Researcher: The site on this phage-like protein from Lysinibacillus mixes glutamates with tyrosines, small hydrophobic side chains and exposed loop backbone. How does a helical minibinder satisfy charged and oily patches so close together?

The target sequence: MPQYKKDDHIINATEKAYEVLYASRGYVPTTEESEYIELYGLSYEELDALQNEMLKKFLDQEEIEYKSRATKKELIALILGDEGVMDGTNGTENTHSNESK

The starting binder, 85 residues long: SQLQRYEMRLRFNFLIMMAYRKRLRGSKKYKRYMKMRRRYLRRRKSMSEEEQLRKVKELVEMQEDILEEEREKMRREREEKKNNQ

Modeller: Its first two helices begin against the target, offering arginines and hydrophobic side chains. Every structure and binding outcome here is a prediction, with no measured affinity behind it. Each round mutates the parent, the best design so far.

Researcher: What about L15I, M18R, Y20F and R78E together? In helix 1, L15 rests on target Y36 and M18 on target Q61. Y20, and R78 in helix 3, have no lasting partner.

Modeller: This design is predicted to bind more tightly and becomes the parent. The binder shifts, with I15 against target V28, E32 and Y36, F20 against target E19, and E78 still free. R18 forms a salt bridge with target E32 and hydrogen-bonds to the Q61 backbone. Binder R21 also pairs with E32, and F12 reaches target G26 and V28. Better charge pairing may help, but this round cannot separate the four mutations.

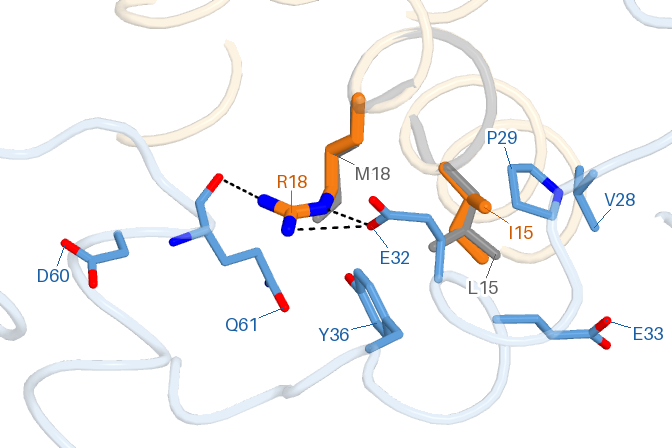
L15I and M18R near target V28, E32, Y36 and Q61, with old side chains gray, new ones orange and target residues blue. Throughout, dashed lines are the polar contacts of just the one model drawn; a bond that most other predictions lack is treated as absent in the text.

Researcher: And F12I with K45V? F12 lies on target G26 and V28, while K45, in helix 2, hydrogen-bonds to the backbone of target G41.

Modeller: The pair is predicted to bind more weakly, so the parent stays. The pose moves, I12 meets target M1 instead, and V45 has no steady partner. Losing a loop contact on each helix could explain it, though either mutation might dominate.

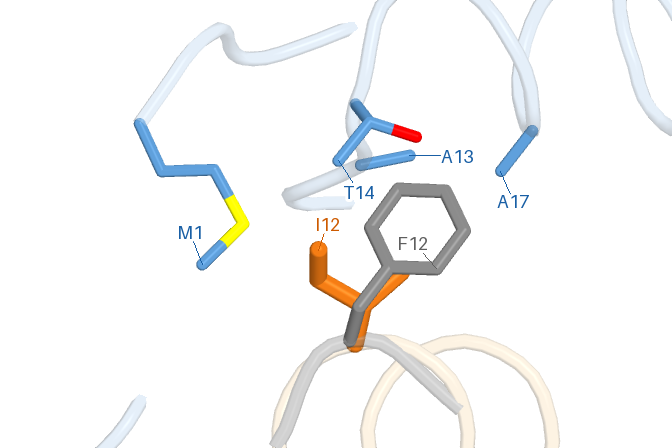
F12I with target M1, A13, T14 and A17.

Researcher: Take F14M, R38N, K45E and R75I. F14 touches target Y36 and Q61, R38 bonds to the target's E62 backbone and touches I64, and K45 holds target G41. R75 has no stable contact.

Modeller: This variant is predicted to bind far more weakly and is dropped. No reliable pose emerges, so there are no new contacts to read. Removing three positive charges and adding a negative one plausibly suits this acidic surface poorly.

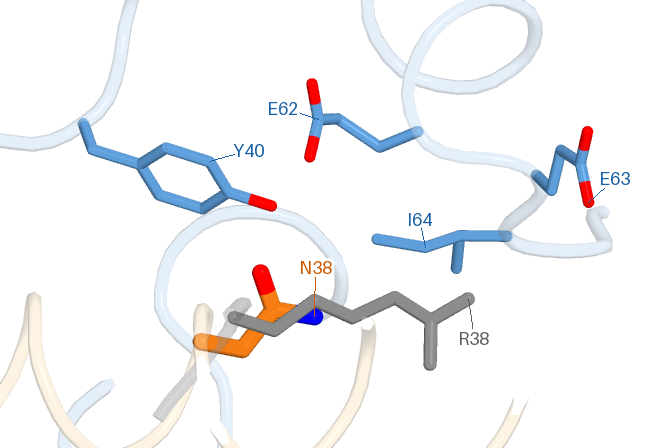
R38N laid onto the parent's pose, near target Y40, E62, E63 and I64.

Researcher: What of I16Q and R71F? I16 only grazes target Y18 and A23, and R71, in helix 3, holds nothing steadily.

Modeller: Together they are predicted to bind more tightly, and both carry forward. Q16 hydrogen-bonds to the backbone of target A23 and Y27 and leans on V28, while F71 covers target A23 and S24. An amide can satisfy backbone groups that isoleucine cannot, and the ring adds packing, so either or both may contribute.

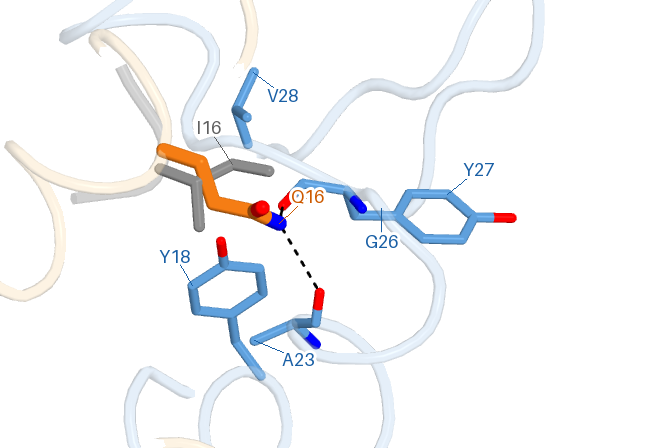
I16Q beside target Y18, A23, G26, Y27 and V28.

Researcher: How about F12Y and R21Y? F12 sits on target G26 and V28, and R21 has its salt bridge to target E32.

Modeller: The design is predicted to bind more weakly and is set aside. Y12 makes no lasting contact, and Y21 lies against target E63. Both original interactions disappear, so either loss could be responsible.

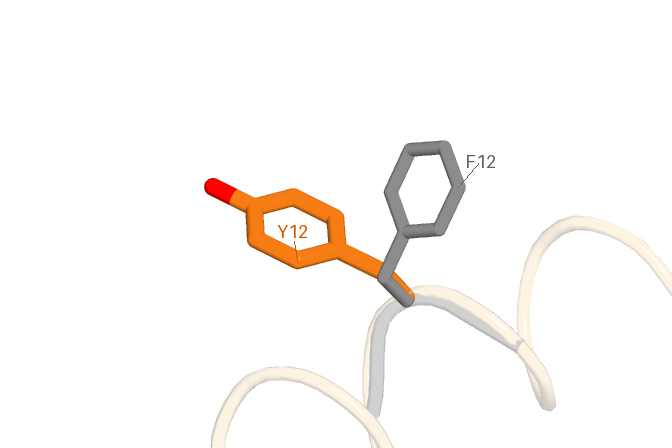
F12Y, with no target residue close enough to be drawn.

Researcher: And R21Y alone, replacing that same partner of target E32?

Modeller: It is predicted to bind far more weakly, leaving the parent in place. Y21 again meets target E63, the binder shifts, F12 and I15 leave target V28, and Q16 loses its bond to target A23. The salt bridge probably helps hold helix 1 in register. The contacts don't explain why the double mutation suffers less.

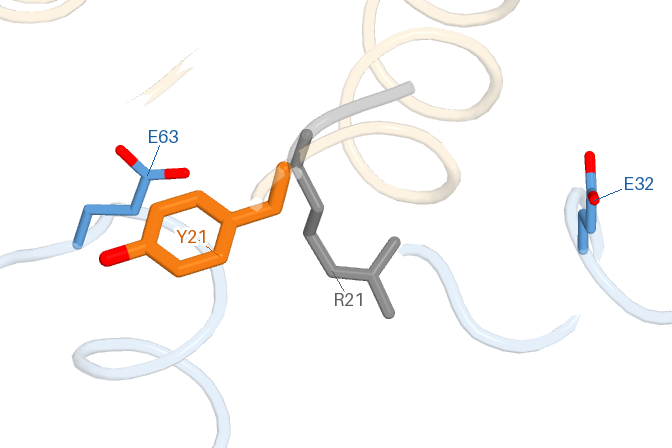
R21Y with target E32 and E63.

Researcher: What does F12H do, where the phenyl ring lies on target G26 and V28?

Modeller: The histidine version is predicted to bind more tightly and becomes the parent. H12 hydrogen-bonds to the G26 backbone. Elsewhere, binder R18 regains packing on target E32 and R44 pairs with target E38, while R43 loses target D82. A compact ring with a polar nitrogen seems to suit this loop, whereas isoleucine cannot make that bond and tyrosine's hydroxyl may reach too far.

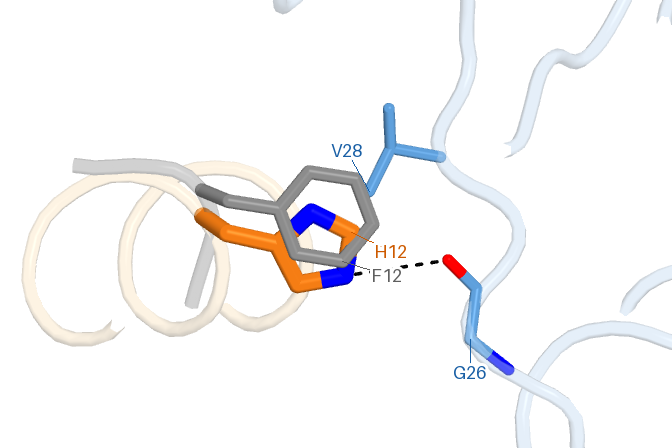
F12H beside target G26 and V28.

Researcher: Consider M34T in helix 2, where methionine lies along target E62 and E63.

Modeller: That is predicted to bind more weakly, so M34 stays. T34 has no steady contact, and neighbouring binder Y30 loses its hydrogen bond and packing with E63. Threonine is probably too short to cover the glutamates' carbon stems, and its branching is less favourable in a helix.

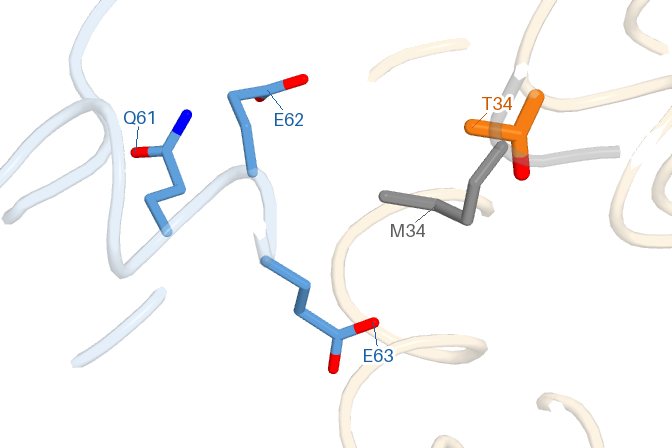
M34T near target Q61, E62 and E63.

Researcher: What about F14Y, at the ring touching target Y36 and Q61?

Modeller: Predicted binding is about the same, and the parent keeps F14. Y14 hydrogen-bonds to the Q61 backbone in place of the earlier packing, and binder R18 gains a bond to the target's D60 backbone. The gains may simply offset the lost packing and the cost of taking a hydroxyl out of water.

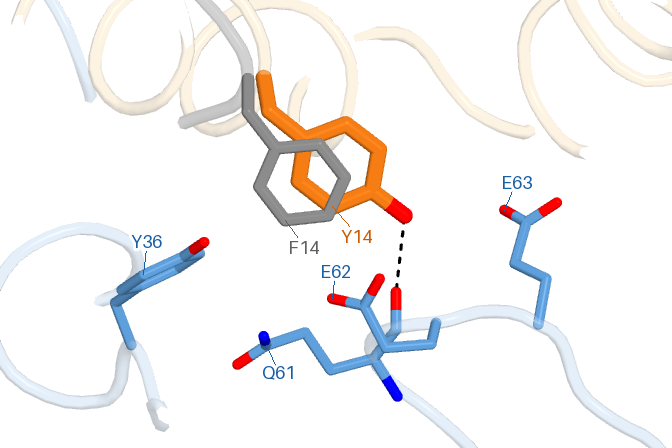
F14Y among target Y36, Q61, E62 and E63.

Researcher: And F14V with F20I? F14 spans target Y36 and Q61, while F20 now covers target Y18, E19 and A23.

Modeller: This combination is predicted to bind far more weakly and is discarded. V14 keeps only Y36, I20 scarcely reaches E19, and binder I15 and M34 each lose a contact. Smaller, branched side chains likely leave gaps where the rings lay, though the blame cannot be divided.

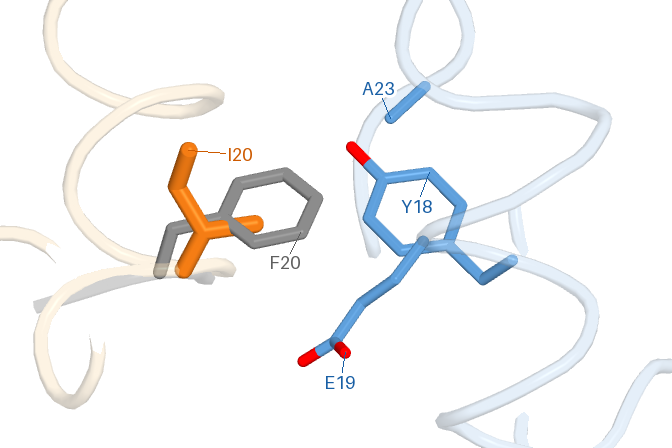
F20I near target Y18, E19 and A23.

Researcher: How does I15L fare? I15 nestles among target V28, E32, E33 and Y36.

Modeller: Predicted binding is essentially unchanged, and I15 is retained. Leucine touches the same four residues, although binder Q16 slips off V28. The spot apparently accepts either shape, which suggests L15I contributed little to the first round's gain.

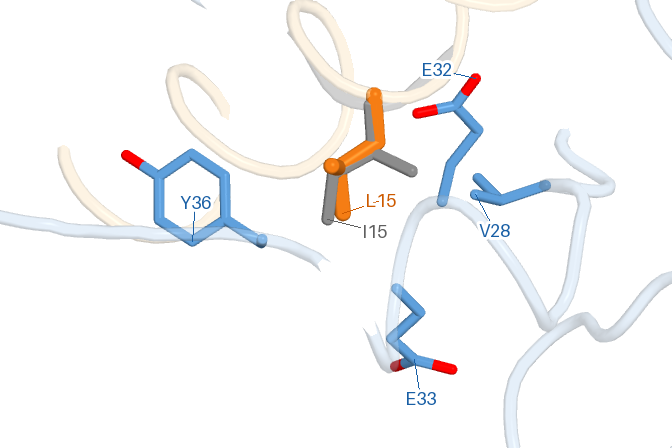
I15L among target V28, E32, E33 and Y36.

Researcher: What about L41H, where helix 2 rests on target Y40?

Modeller: It is predicted to bind about as tightly as the parent, which stands. H41 also lies on Y40, while binder R37 loses its bond to target Y36 and R44 its bridge to target E38. The tyrosine seems to accept a ring or an aliphatic neighbour.

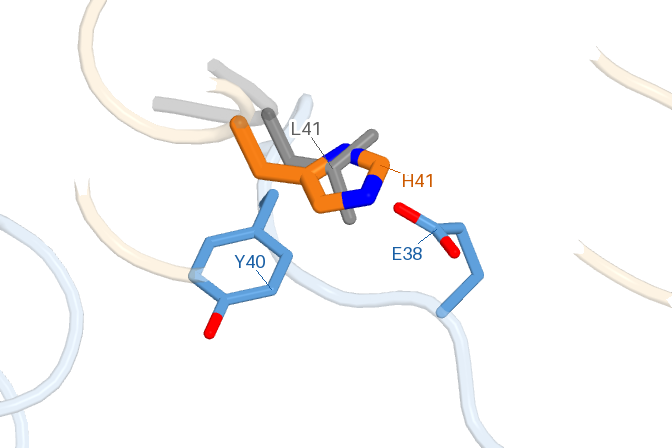
L41H beside target E38 and Y40.

Researcher: Take I15R, Q16I, F20L and M34R. On the target, I15 touches V28, E32, E33 and Y36; Q16 bonds to the A23 and Y27 backbone; F20 covers Y18, E19 and A23; and M34 lies along E62 and E63.

Modeller: The set is predicted to bind far more weakly and is not kept. The pose shifts, R15 only brushes target E33, I16 and L20 lose their partners, and H12 lets go of target G26. R34 bonds to the E62 and E63 backbone and forms a salt bridge with E63, but that apparently cannot offset so much loss along helix 1.

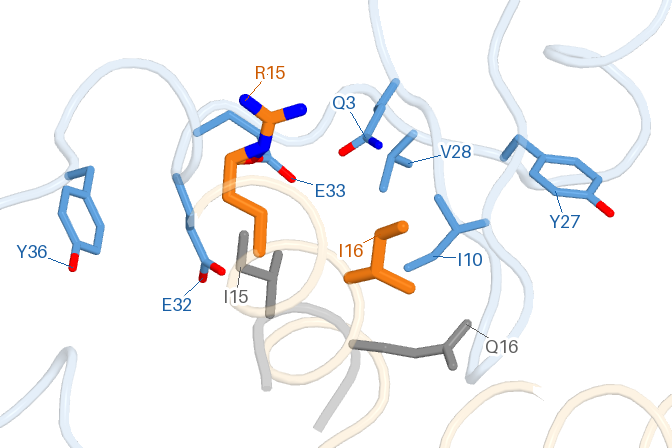
I15R and Q16I near target Y27, V28, E32, E33 and Y36.

Researcher: And M34R with F71L? M34 contacts target E62 and E63, and F71 covers target A23 and S24.

Modeller: This one is predicted to bind far more weakly, so the parent remains. R34 makes the same bonds and bridge, while L71 keeps only S24. Binder Y30 loses its packing on target E63, R38 its bond to target E62, and Q16 its bond to target Y27. Arginine may displace its neighbours' interactions, but the lost ring could matter as much.

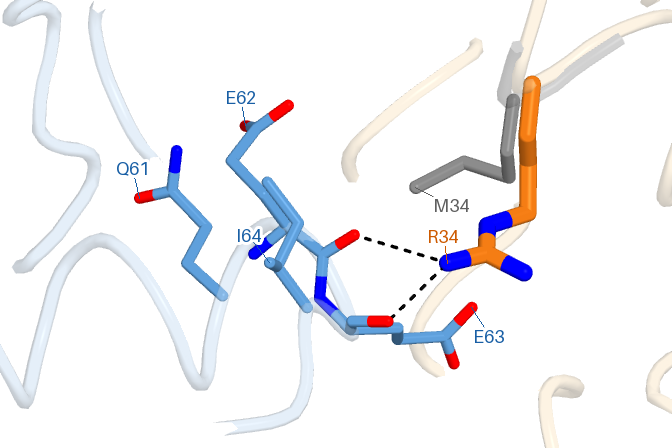
M34R beside target Q61, E62, E63 and I64.

Researcher: What about M34I and M74K? M34 lies along target E62 and E63, and M74, in helix 3, touches target E19.

Modeller: The variant is predicted to bind far more weakly and is dropped. K74 adds a salt bridge to E19, but I34 has no stable contact and binder F20 leaves target Y18. Isoleucine may lack methionine's reach, as threonine seems to, though K74 could share the blame.

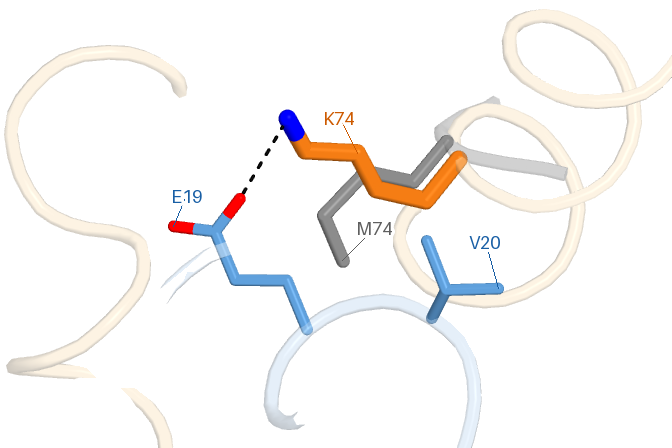
M74K with target E19 and V20.

Researcher: And R18M? R18 lies against target E32 and Q61, pairing with the first and bonding to the backbone of the second.

Modeller: Restoring methionine is predicted to bind far more weakly, so R18 stays. M18 touches only Q61, and the binder shifts, pulling H12 from target G26 and I15 from target V28 and E32. This single mutation suggests that R18 anchors helix 1 and mattered in the first round.

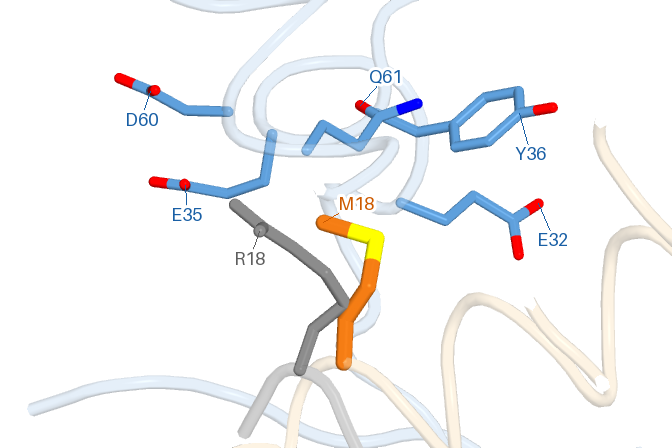
R18M near target E32, E35, Y36, D60 and Q61.

Researcher: Which design comes out best overall?

Modeller: The parent from round seven, carrying F12H, L15I, I16Q, M18R, Y20F, R71F and R78E. It is predicted to bind far more tightly than the start, with a confidently modelled interface.

Its sequence: SQLQRYEMRLRHNFIQMRAFRKRLRGSKKYKRYMKMRRRYLRRRKSMSEEEQLRKVKELVEMQEDILEEEFEKMRREEEEKKNNQ

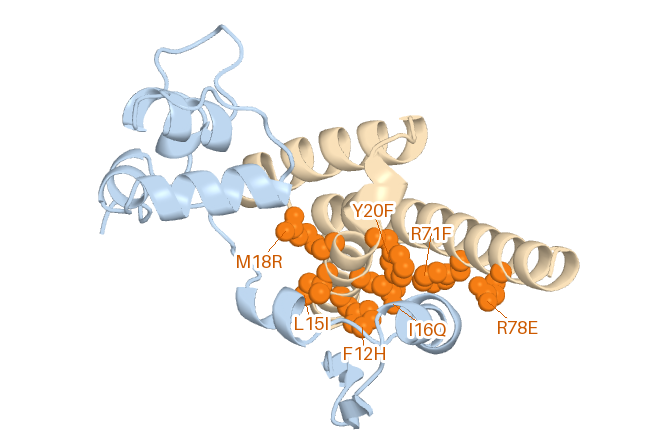
The final complex, with the target pale blue, the binder pale orange and side chains that differ from the start as orange spheres.

Researcher: So what does this target want from a binder?

Modeller: The predictions favour arginines at binder positions 18 and 21, both paired with target E32, a histidine at 12 for the target's G26 backbone, and long, flexible methionine at 34 along target E62 and E63. Single mutations support each of these. Position 14 takes phenylalanine or tyrosine, 15 isoleucine or leucine, and 41 leucine or histidine.

Glutamine at 16 and rings at 20 and 71 also look favourable, though they change only alongside other mutations. Binder R38, R42 and K45 hold target backbone in the model, with their individual worth unresolved.

The predictions argue against removing either arginine at target E32, putting short, branched residues at 34, or shrinking several packing side chains at once. Even on this acidic surface, a new salt bridge does not ensure tighter predicted binding when existing packing and backbone bonds are lost.